# Point mutations in a minibinder against a 4'-phosphopantetheinyl transferase domain

The target was a 4'-phosphopantetheinyl transferase domain-containing protein from Prevotellaceae.

Target sequence: MALLKIEKLGSGVLLGLWEIEQEAEDLRPLVPESIWKKVLADCKSESRRKETLAVYALLHAMTGNRGLVISHEPSGRPVVEGWHISVSHTCGYAAVILSERYNVAVDVEYMSGRVDRIAERFIRRDECAPDTIGRLIVWCAKETLYKLYYEDELQYFDMRLVEQPVLETTMTAEGEVRRGVMENVLRKIAVGFCYRVTPAYVLTWAVGR

Starting binder sequence: MEEFIRKMLKKMSEEEKQIFDRVMKNEGEIALKIVEAFDDGVPALDFLSEYPERSDDARKLFRIVDRAYKDVHN

Structure prediction before any mutation:
């Protein structure tokens, strides 16, 4: 029932999240035939196909325009005519964020302890993320900031979480929106980001104003 | 696989070639595993979590492979 969520975040920013339970063939009716054929030609694995089709289905549902096609700059930044866009997918989830006005970035990561094995590689000594969920928030936020500033080619330690993430034992499955601040050390600026934690995933996003 | 890698190598910058050379010199098997993981849709965090000692260069290589994939399918 709530496999697809599209939210209006204010200032014309749209956020879409899809829990991918379908097979690629089940997603076929949700995209134009030209996109279906392109995805089958470009993607070999079922997983890659499902993720790509879900992203297009989200894009078209969010904009009401099935003619939109995603291309990429040499940096890897996605490009859609008339829109700033960021895309993320992880096992079981695809996320899309759109704005006509503002640069945007999004990242989604499924919940697990895998992040702990590389914590020292992306968490600075002056950052406080003492548990698994906090570390996953930091990872997700750094991936978001990297995409917000593709041109800076940020490394993990070029990004610094300003305050420890607030961790609450909430009973809601939907997760409350929380705010954090991450420093882009190269630009010497503080960048606000939003995050949501559910039992199943961490979702982070940012709007470049 | 071999053809994709050849095309990728042809388009690398000098900085990217240095990263690729470091990974190949020290862990040639990992470079091939990154390409395979990418083709299979394995998330970067999942892969990096299995190779924690080499995650810095592997992440950079993962980004290079991603850009090459997007360029080929643009």
């Amino acid at each position: 029932m709530a496999l697809l969520k599209i939210e209006k975040l204010g200032s014309g920013v749209l956020l879409g999240l899809w829990e991918i339970e379908q097979e690629a063939e089940d997603l076929r009716p949700l995209v134009p035939e030209s996109i279906w054929k392109k995805v089958l030609a470009d993607c070999k694995s079922e997983s890659r196909r499902k993720e790509t089709l879900a992203v297009y289905a989200l894009l078209h549902a969010m904009t009401g325009n099935r003619g939109l096609v995603i291309s990429h700059e040499p940096s890897g930044r996605p490009v859609v005519e008339g829109w700033h866009i960021s895309v993320s997918h992880t096992c079981g989830y695809a996320a899309v964020i759109l704005s006509e006005r503002y640069n945007v970035a999004v990242d989604v990561e499924y919940m697990s302890g895998r992040v702990d094995r590389i914590a020292e590689r992306f968490i600075r000594r002056d950052e406080c993320a003492p548990d698994t969920i906090g570390r996953l928030i930091v990872w997700c936020a750094k991936e978001t900031l990297y995409k917000l500033y593709y041109e800076d080619e940020l490394q993990y330690f070029d990004m610094r979480l300003v305050e420890q993430p607030v961790l609450e034992t909430t009973m809601t499955a939907e997760g409350e929106v929380r705010r954090g601040v991450m420093e882009n050390v190269l630009r010497k600026i503080a960048v606000g980001f939003c995050y949501r934690v559910t039992p199943a995933y961490v979702l982070t996003w940012a709007v470049g104003r | 696989m071999e053809e994709f890698i050849r095309k990728m190598l042809k388009k690398m910058s000098e900085e990217e070639k240095q990263i690729f050379d470091r990974v190949m010199k020290n862990e040639g098997e990992i470079a091939l595993k990154i390409v395979e993981a990418f083709d299979d849709g394995v998330p970067a965090l999942d892969f990096l979590s299995e190779y924690p000692e080499r995650s810095d260069d592997a992440r950079k290589l993962f980004r290079i492979v991603d850009r090459a994939y997007k360029d080929v399918h643009n």

All structures and binding changes described here were computed, and none was checked by experiment.

## Step 1: Proline 52 to glutamate

In the starting design, the first baseline, binder Pro52 sat in a loop and hydrogen-bonded through its backbone to target Arg121. With glutamate there, the binder was predicted to bind much more weakly. The variant could not be placed reliably on the target, perhaps because proline's rigid ring had held the loop in shape.

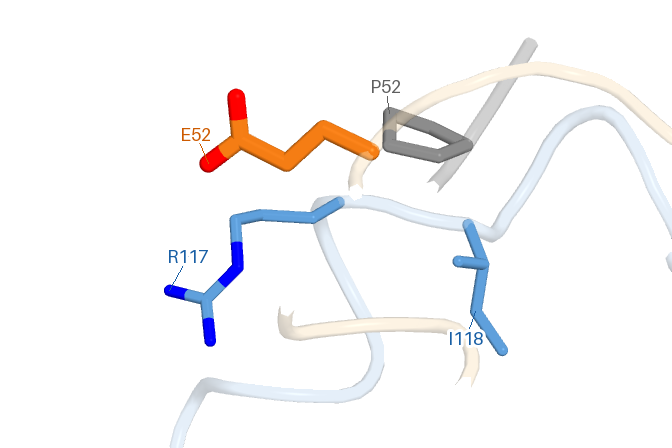
Proline 52 to glutamate near target Arg117 and Ile118, with the old side chain gray, the new one orange and target residues blue. Dashes in these pictures mark polar contacts in a single prediction; some don't hold up in repeat predictions, and the text doesn't count them.

## Step 2: Arginine 67 to isoleucine

Arg67, in the binder's fifth helix, lay against target Ser75. The mutation was predicted to be strongly deleterious, and no dependable binding mode emerged. A short, branched hydrocarbon may be a poor match for this polar target loop.

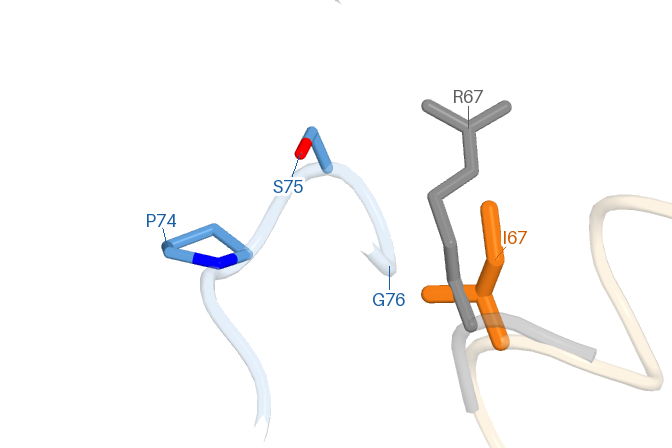
Arginine 67 to isoleucine, overlaid on the baseline pose beside target Pro74, Ser75 and Gly76.

## Step 3: Proline 43 to valine

The binder's loop residue Pro43 rested on target Cys91. Predicted binding was far weaker with valine, and the binder's position became uncertain. Both side chains are small and nonpolar, so lost backbone restraint seemed the likeliest cause.

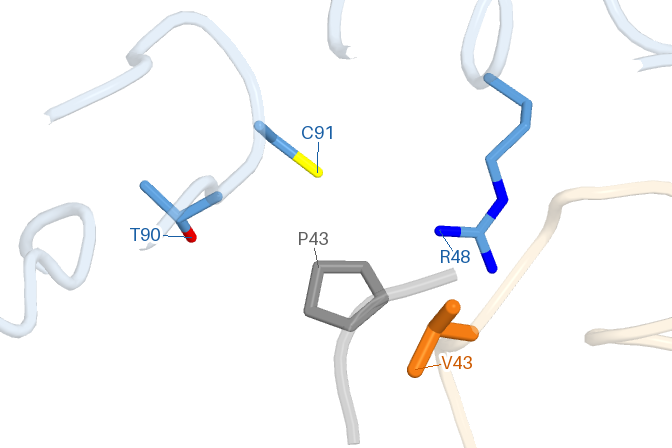
Proline 43 to valine, overlaid on the baseline pose near target Arg48, Thr90 and Cys91.

## Step 4: Proline 52 to isoleucine

Isoleucine replaced binder Pro52, whose backbone bonded to target Arg121. This variant was predicted to bind much more weakly and gave no trustworthy complex. A hydrophobic replacement had now fared like a charged one, which pointed toward a need for proline's geometry.

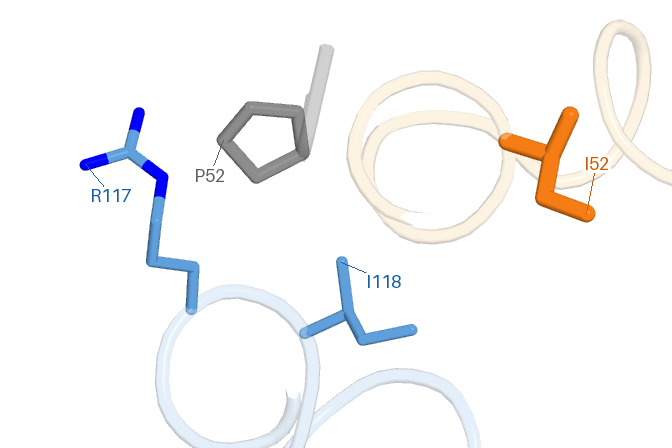
Proline 52 to isoleucine, overlaid on the baseline pose near target Arg117 and Ile118.

## Step 5: Lysine 70 to leucine

Lys70, in binder helix 5, touched target His72 and Gly76 and hydrogen-bonded to the Gly76 backbone. Predicted binding was weaker with leucine. Leu70 kept only the His72 contact. Elsewhere, binder Arg59 lost its hydrogen bond to target Tyr156, while binder Arg63 gained contact with that ring. The lost polar interactions may have contributed.

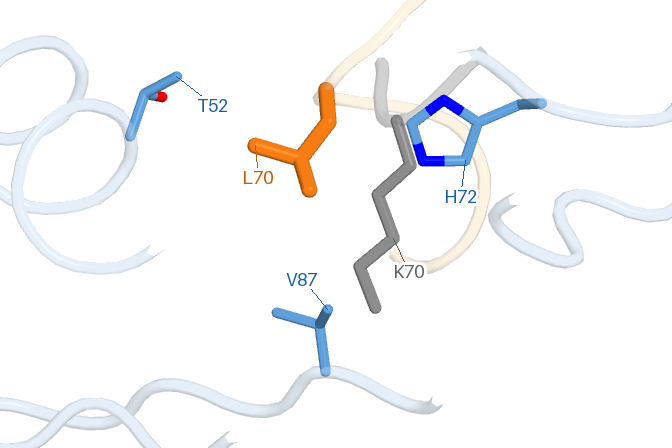
Lysine 70 to leucine near target Thr52, His72 and Val87, with the old binder overlaid on the new pose.

## Step 6: Tyrosine 69 to glutamate

Tyr69, also in binder helix 5, hydrogen-bonded to the backbone of target Asp42. Glutamate was predicted to be highly deleterious. No reliable complex was left to inspect, although losing the ring's bulk and reach was a plausible cause.

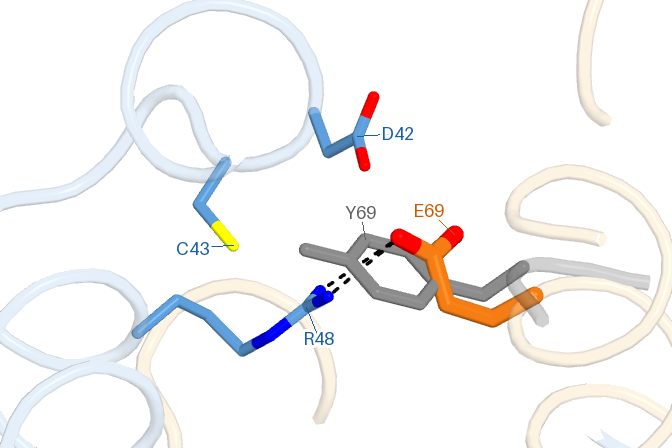
Tyrosine 69 to glutamate beside target Asp42, Cys43 and Arg48.

## Step 7: Arginine 67 to lysine

This mutation kept the positive charge of binder Arg67, next to target Ser75. The variant was predicted to bind far more weakly, with no well-defined placement. Charge alone apparently could not stand in for arginine in the starting design, which remained the baseline.

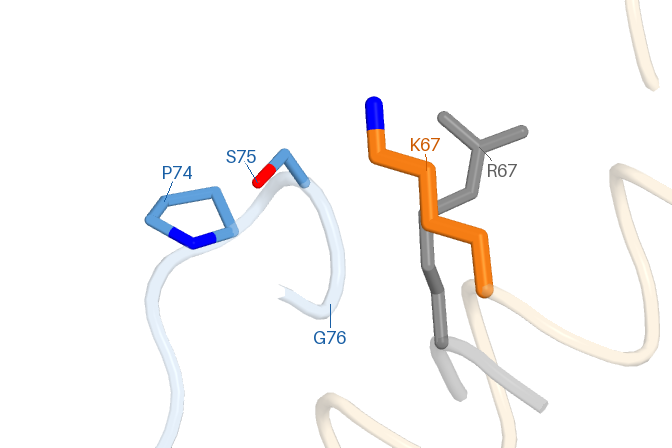
Arginine 67 to lysine, overlaid on the baseline pose beside target Pro74, Ser75 and Gly76.

## Step 8: Arginine 59 to phenylalanine

Arg59, early in binder helix 5, leaned on target Tyr156 and hydrogen-bonded to it. The phenylalanine variant was predicted to bind more tightly and became the baseline.

Phe59 packed against target Ile118 and Arg121 instead. The backbone of binder Arg54 gained a hydrogen bond to that same arginine, and binder Arg63 and Asn74 settled against target Tyr156 and His72, respectively. The aromatic ring probably extended the nonpolar patch that binder Leu45 already formed with target Ile118.

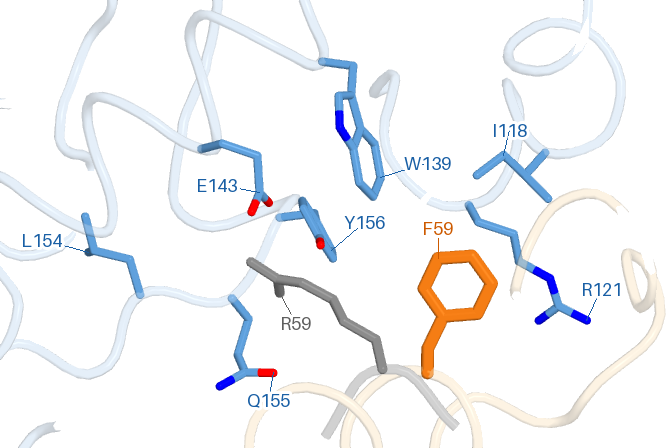
Arginine 59 to phenylalanine among target residues including Ile118, Arg121, Trp139 and Tyr156.

## Step 9: Arginine 63 to phenylalanine

One helical turn along, binder Arg63 formed a salt bridge with target Glu143, lay against Tyr146 and Tyr156, and hydrogen-bonded to the Leu154 backbone. Here phenylalanine was predicted to be deleterious.

Phe63 retained only Tyr156. Binder Asp71 picked up target Pro74, but binder Pro43 and His73 lost their links to target Cys91 and Lys38. This site likely favored arginine because it can pack against rings while also satisfying an acid and a backbone carbonyl.

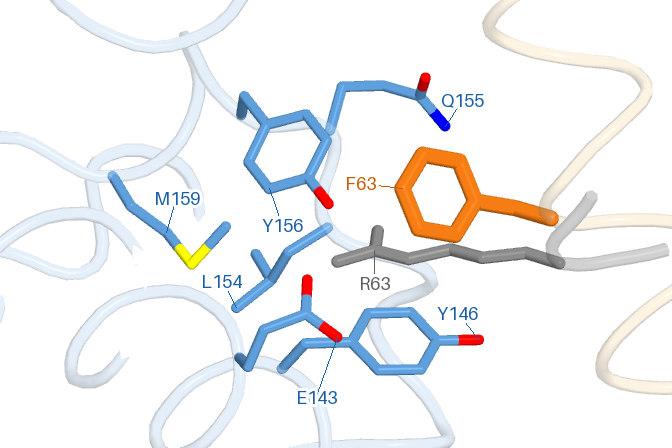
Arginine 63 to phenylalanine among target residues including Glu143, Tyr146, Leu154 and Tyr156.

## Step 10: Tyrosine 69 to asparagine

Binder Tyr69, hydrogen-bonded to the backbone of target Asp42, was exchanged for a smaller polar residue. Predicted binding was much weaker. Asn69 only grazed target Arg48, and binder Asp39, Pro43 and His73 lost contacts with target Ser45, Cys91 and Lys38, respectively. Like glutamate, asparagine may have been too short to brace this region.

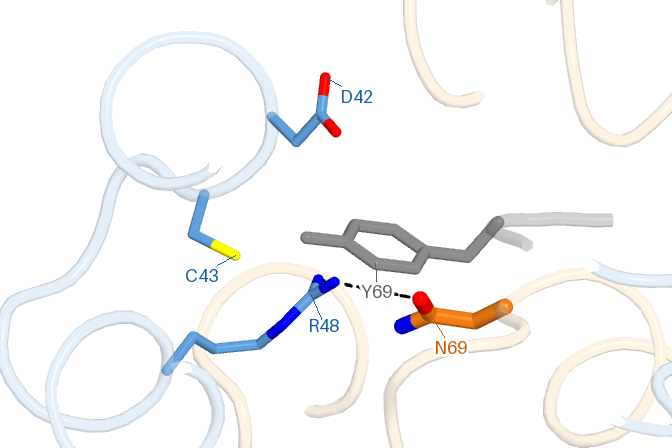
Tyrosine 69 to asparagine beside target Asp42, Cys43 and Arg48.

## Step 11: Lysine 70 to leucine

In the baseline carrying Phe59, binder Lys70 touched only target His72. The leucine variant was again predicted to bind more weakly. Leu70 preserved that contact, while binder Arg63 lost its bond to the backbone of target Leu154. Local packing did not explain the result, but in both backgrounds leucine came with a lost hydrogen bond elsewhere on the helix, suggesting an indirect effect.

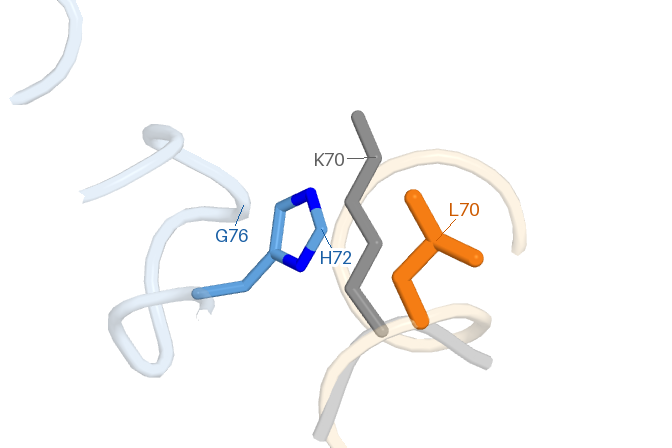
Lysine 70 to leucine beside target His72 and Gly76.

## Step 12: Proline 52 to isoleucine

Binder Pro52 now rested on target Arg117 as well as bonding to Arg121. Isoleucine was predicted to be strongly deleterious in this background too. Ile52 made no lasting target contact, and a new backbone bond from binder Asn74 to target Lys38 did not compensate. This fitted the idea that proline positioned the loop.

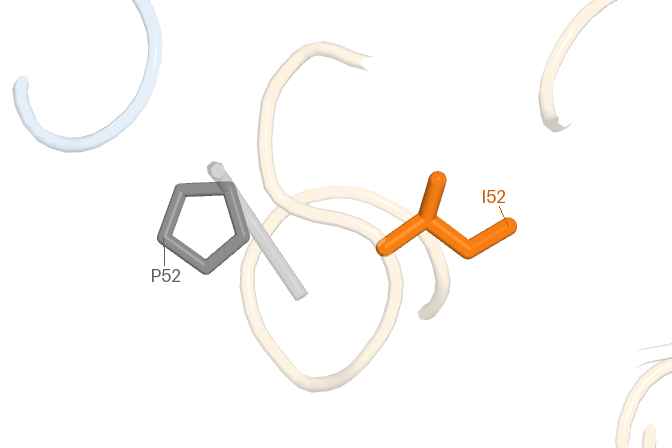
Proline 52 to isoleucine, with the old binder overlaid on the new pose and no target residue near enough to draw.

## Step 13: Aspartate 71 to leucine

Asp71, near the end of binder helix 5, had no consistent partner on the target. Leucine was predicted to be beneficial and joined Phe59 in the baseline. Leu71 nestled against target His72 and Pro74, whose rings probably suited a nonpolar side chain better than a carboxylate that prefers to stay in water.

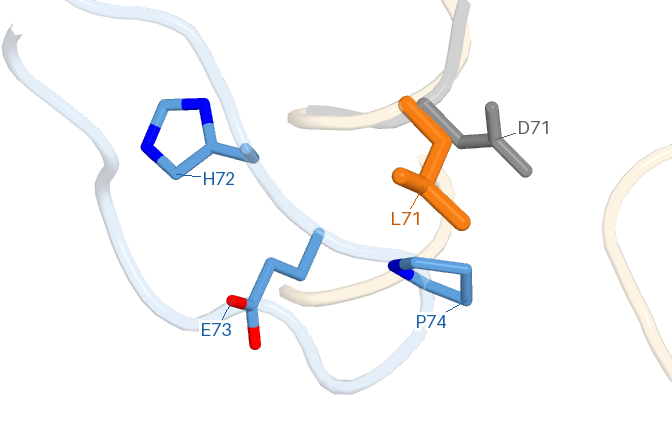
Aspartate 71 to leucine beside target His72, Glu73 and Pro74.

## Step 14: Arginine 54 to isoleucine

The binder's loop residue Arg54 used its backbone to hydrogen-bond to target Arg121. With isoleucine, predicted binding was far weaker.

That bond survived, but the binder shifted on the target. Its Phe59 moved from target Ile118 to Tyr156, its Leu48 met target Ile118 and Trp139, and its Pro43 and Arg63 left target Cys91 and Tyr146. A beta-branched residue may have reshaped the loop and displaced the neighboring helices.

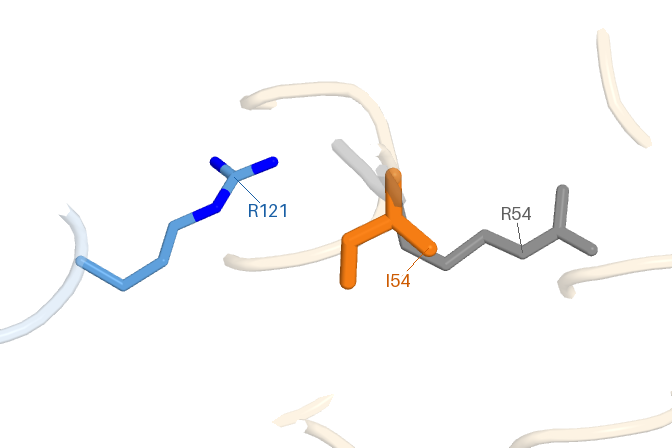
Arginine 54 to isoleucine beside target Arg121.

## Step 15: Phenylalanine 38 to valine

Phe38, in binder helix 3, contacted target Arg48 only through a backbone hydrogen bond in this baseline. The valine variant was predicted to bind more tightly and was carried forward. Val38 kept the bond, while binder Pro43 lost contact with target Cys91. The ring appeared dispensable, but the contacts did not explain the gain.

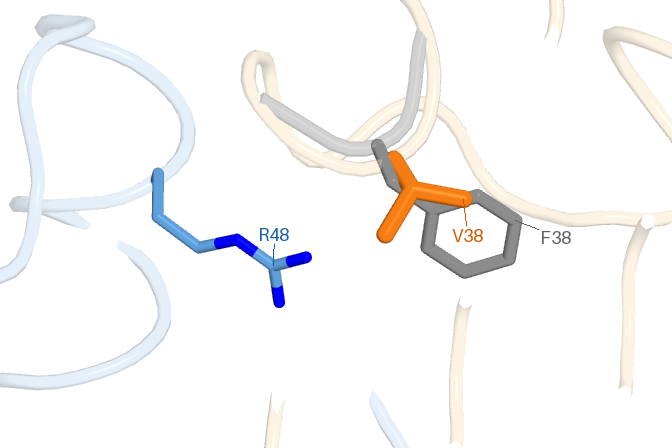
Phenylalanine 38 to valine beside target Arg48.

## Step 16: Arginine 67 to glutamate

Binder Arg67 by now hydrogen-bonded to the backbone of target Pro74 and lay along Ser75 and Gly76. Reversing its charge was predicted to be neutral, so the baseline kept arginine.

Glu67 touched target Gly76 and hydrogen-bonded to Tyr146. Binder Asp66 gained a salt bridge with target Arg48 and binder Pro43 regained target Cys91, while binder Arg63 lost target Leu154 and Tyr156. Gains and losses may have cancelled. Because isoleucine and lysine were tried on an earlier baseline, this tolerance could reflect either glutamate itself or the intervening mutations.

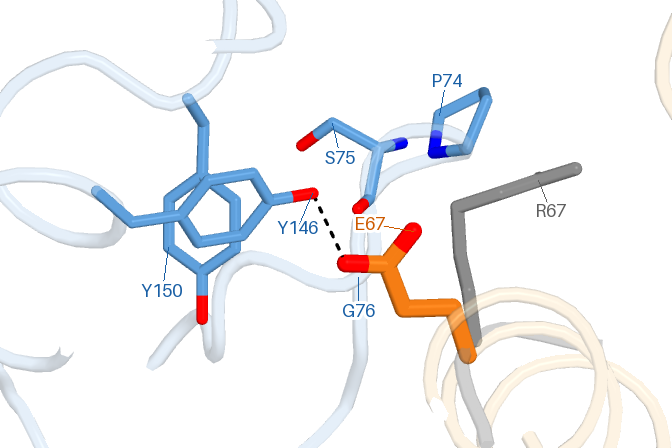
Arginine 67 to glutamate near target Pro74, Ser75, Gly76, Tyr146 and Tyr150.

## Step 17: Aspartate 40 to methionine

Asp40, in binder helix 3, made a backbone hydrogen bond to target Ser45. Predicted binding was essentially unchanged with methionine, and the mutation was not kept. Met40 preserved the bond and added packing against Ser45, but a small polar residue probably offered it little hydrophobic surface.

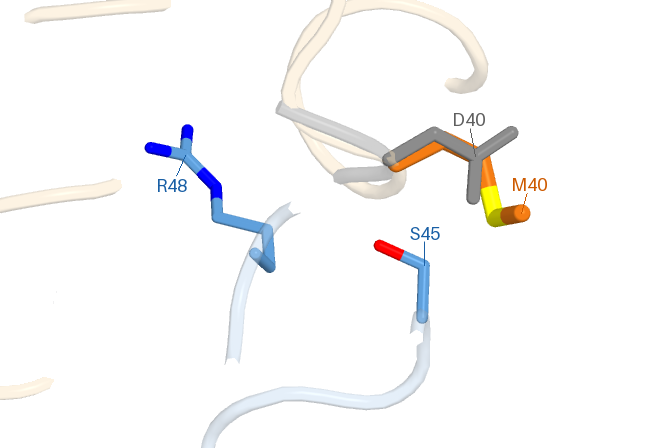
Aspartate 40 to methionine beside target Ser45 and Arg48.

## The resulting design and what the predictions favored

The best design came from step 15 and combined arginine 59 to phenylalanine, aspartate 71 to leucine and phenylalanine 38 to valine. It was predicted to bind much more tightly than the start, with a confidently modelled interface.

Final binder sequence: MEEFIRKMLKKMSEEEKQIFDRVMKNEGEIALKIVEAVDDGVPALDFLSEYPERSDDAFKLFRIVDRAYKLVHN

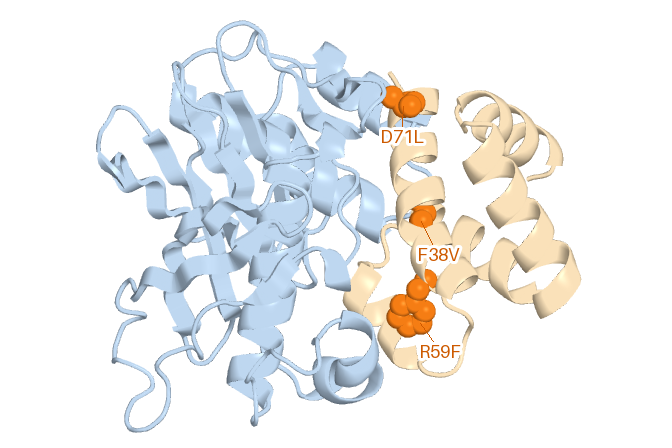
The whole final complex, with the target pale blue, the binder pale orange and side chains that differ from the start as orange spheres.

The predictions favored nonpolar binder residues where the target offered matching surface: an aromatic ring at 59 against target Ile118 and Arg121, and leucine at 71 against target His72 and Pro74. Binder Leu45 packed against target Val115, Ile118 and Trp139, while binder Asp46 and Asp56 formed salt bridges with target Arg114 and Arg121, although those positions were never varied.

Elsewhere on binder helix 5, the preferred residues were arginine at 63 for target Glu143 and the nearby tyrosines, tyrosine at 69, which ended up against target Arg48, and lysine at 70 beside target His72. Position 67 suited arginine or, in the final background, glutamate. At binder positions 38 and 40, which bonded through the backbone, valine was favored over phenylalanine, and methionine offered no advantage over aspartate.

The predictions argued against phenylalanine at 63, leucine at 70, shorter polar residues at 69 and, at least in the starting design, isoleucine or lysine at 67. They also favored leaving the binder's loop residues Pro43, Pro52 and Arg54 alone. Their side chains made little contact with the target, yet every replacement tried made predicted binding much weaker, probably because these loops set the position of the helices.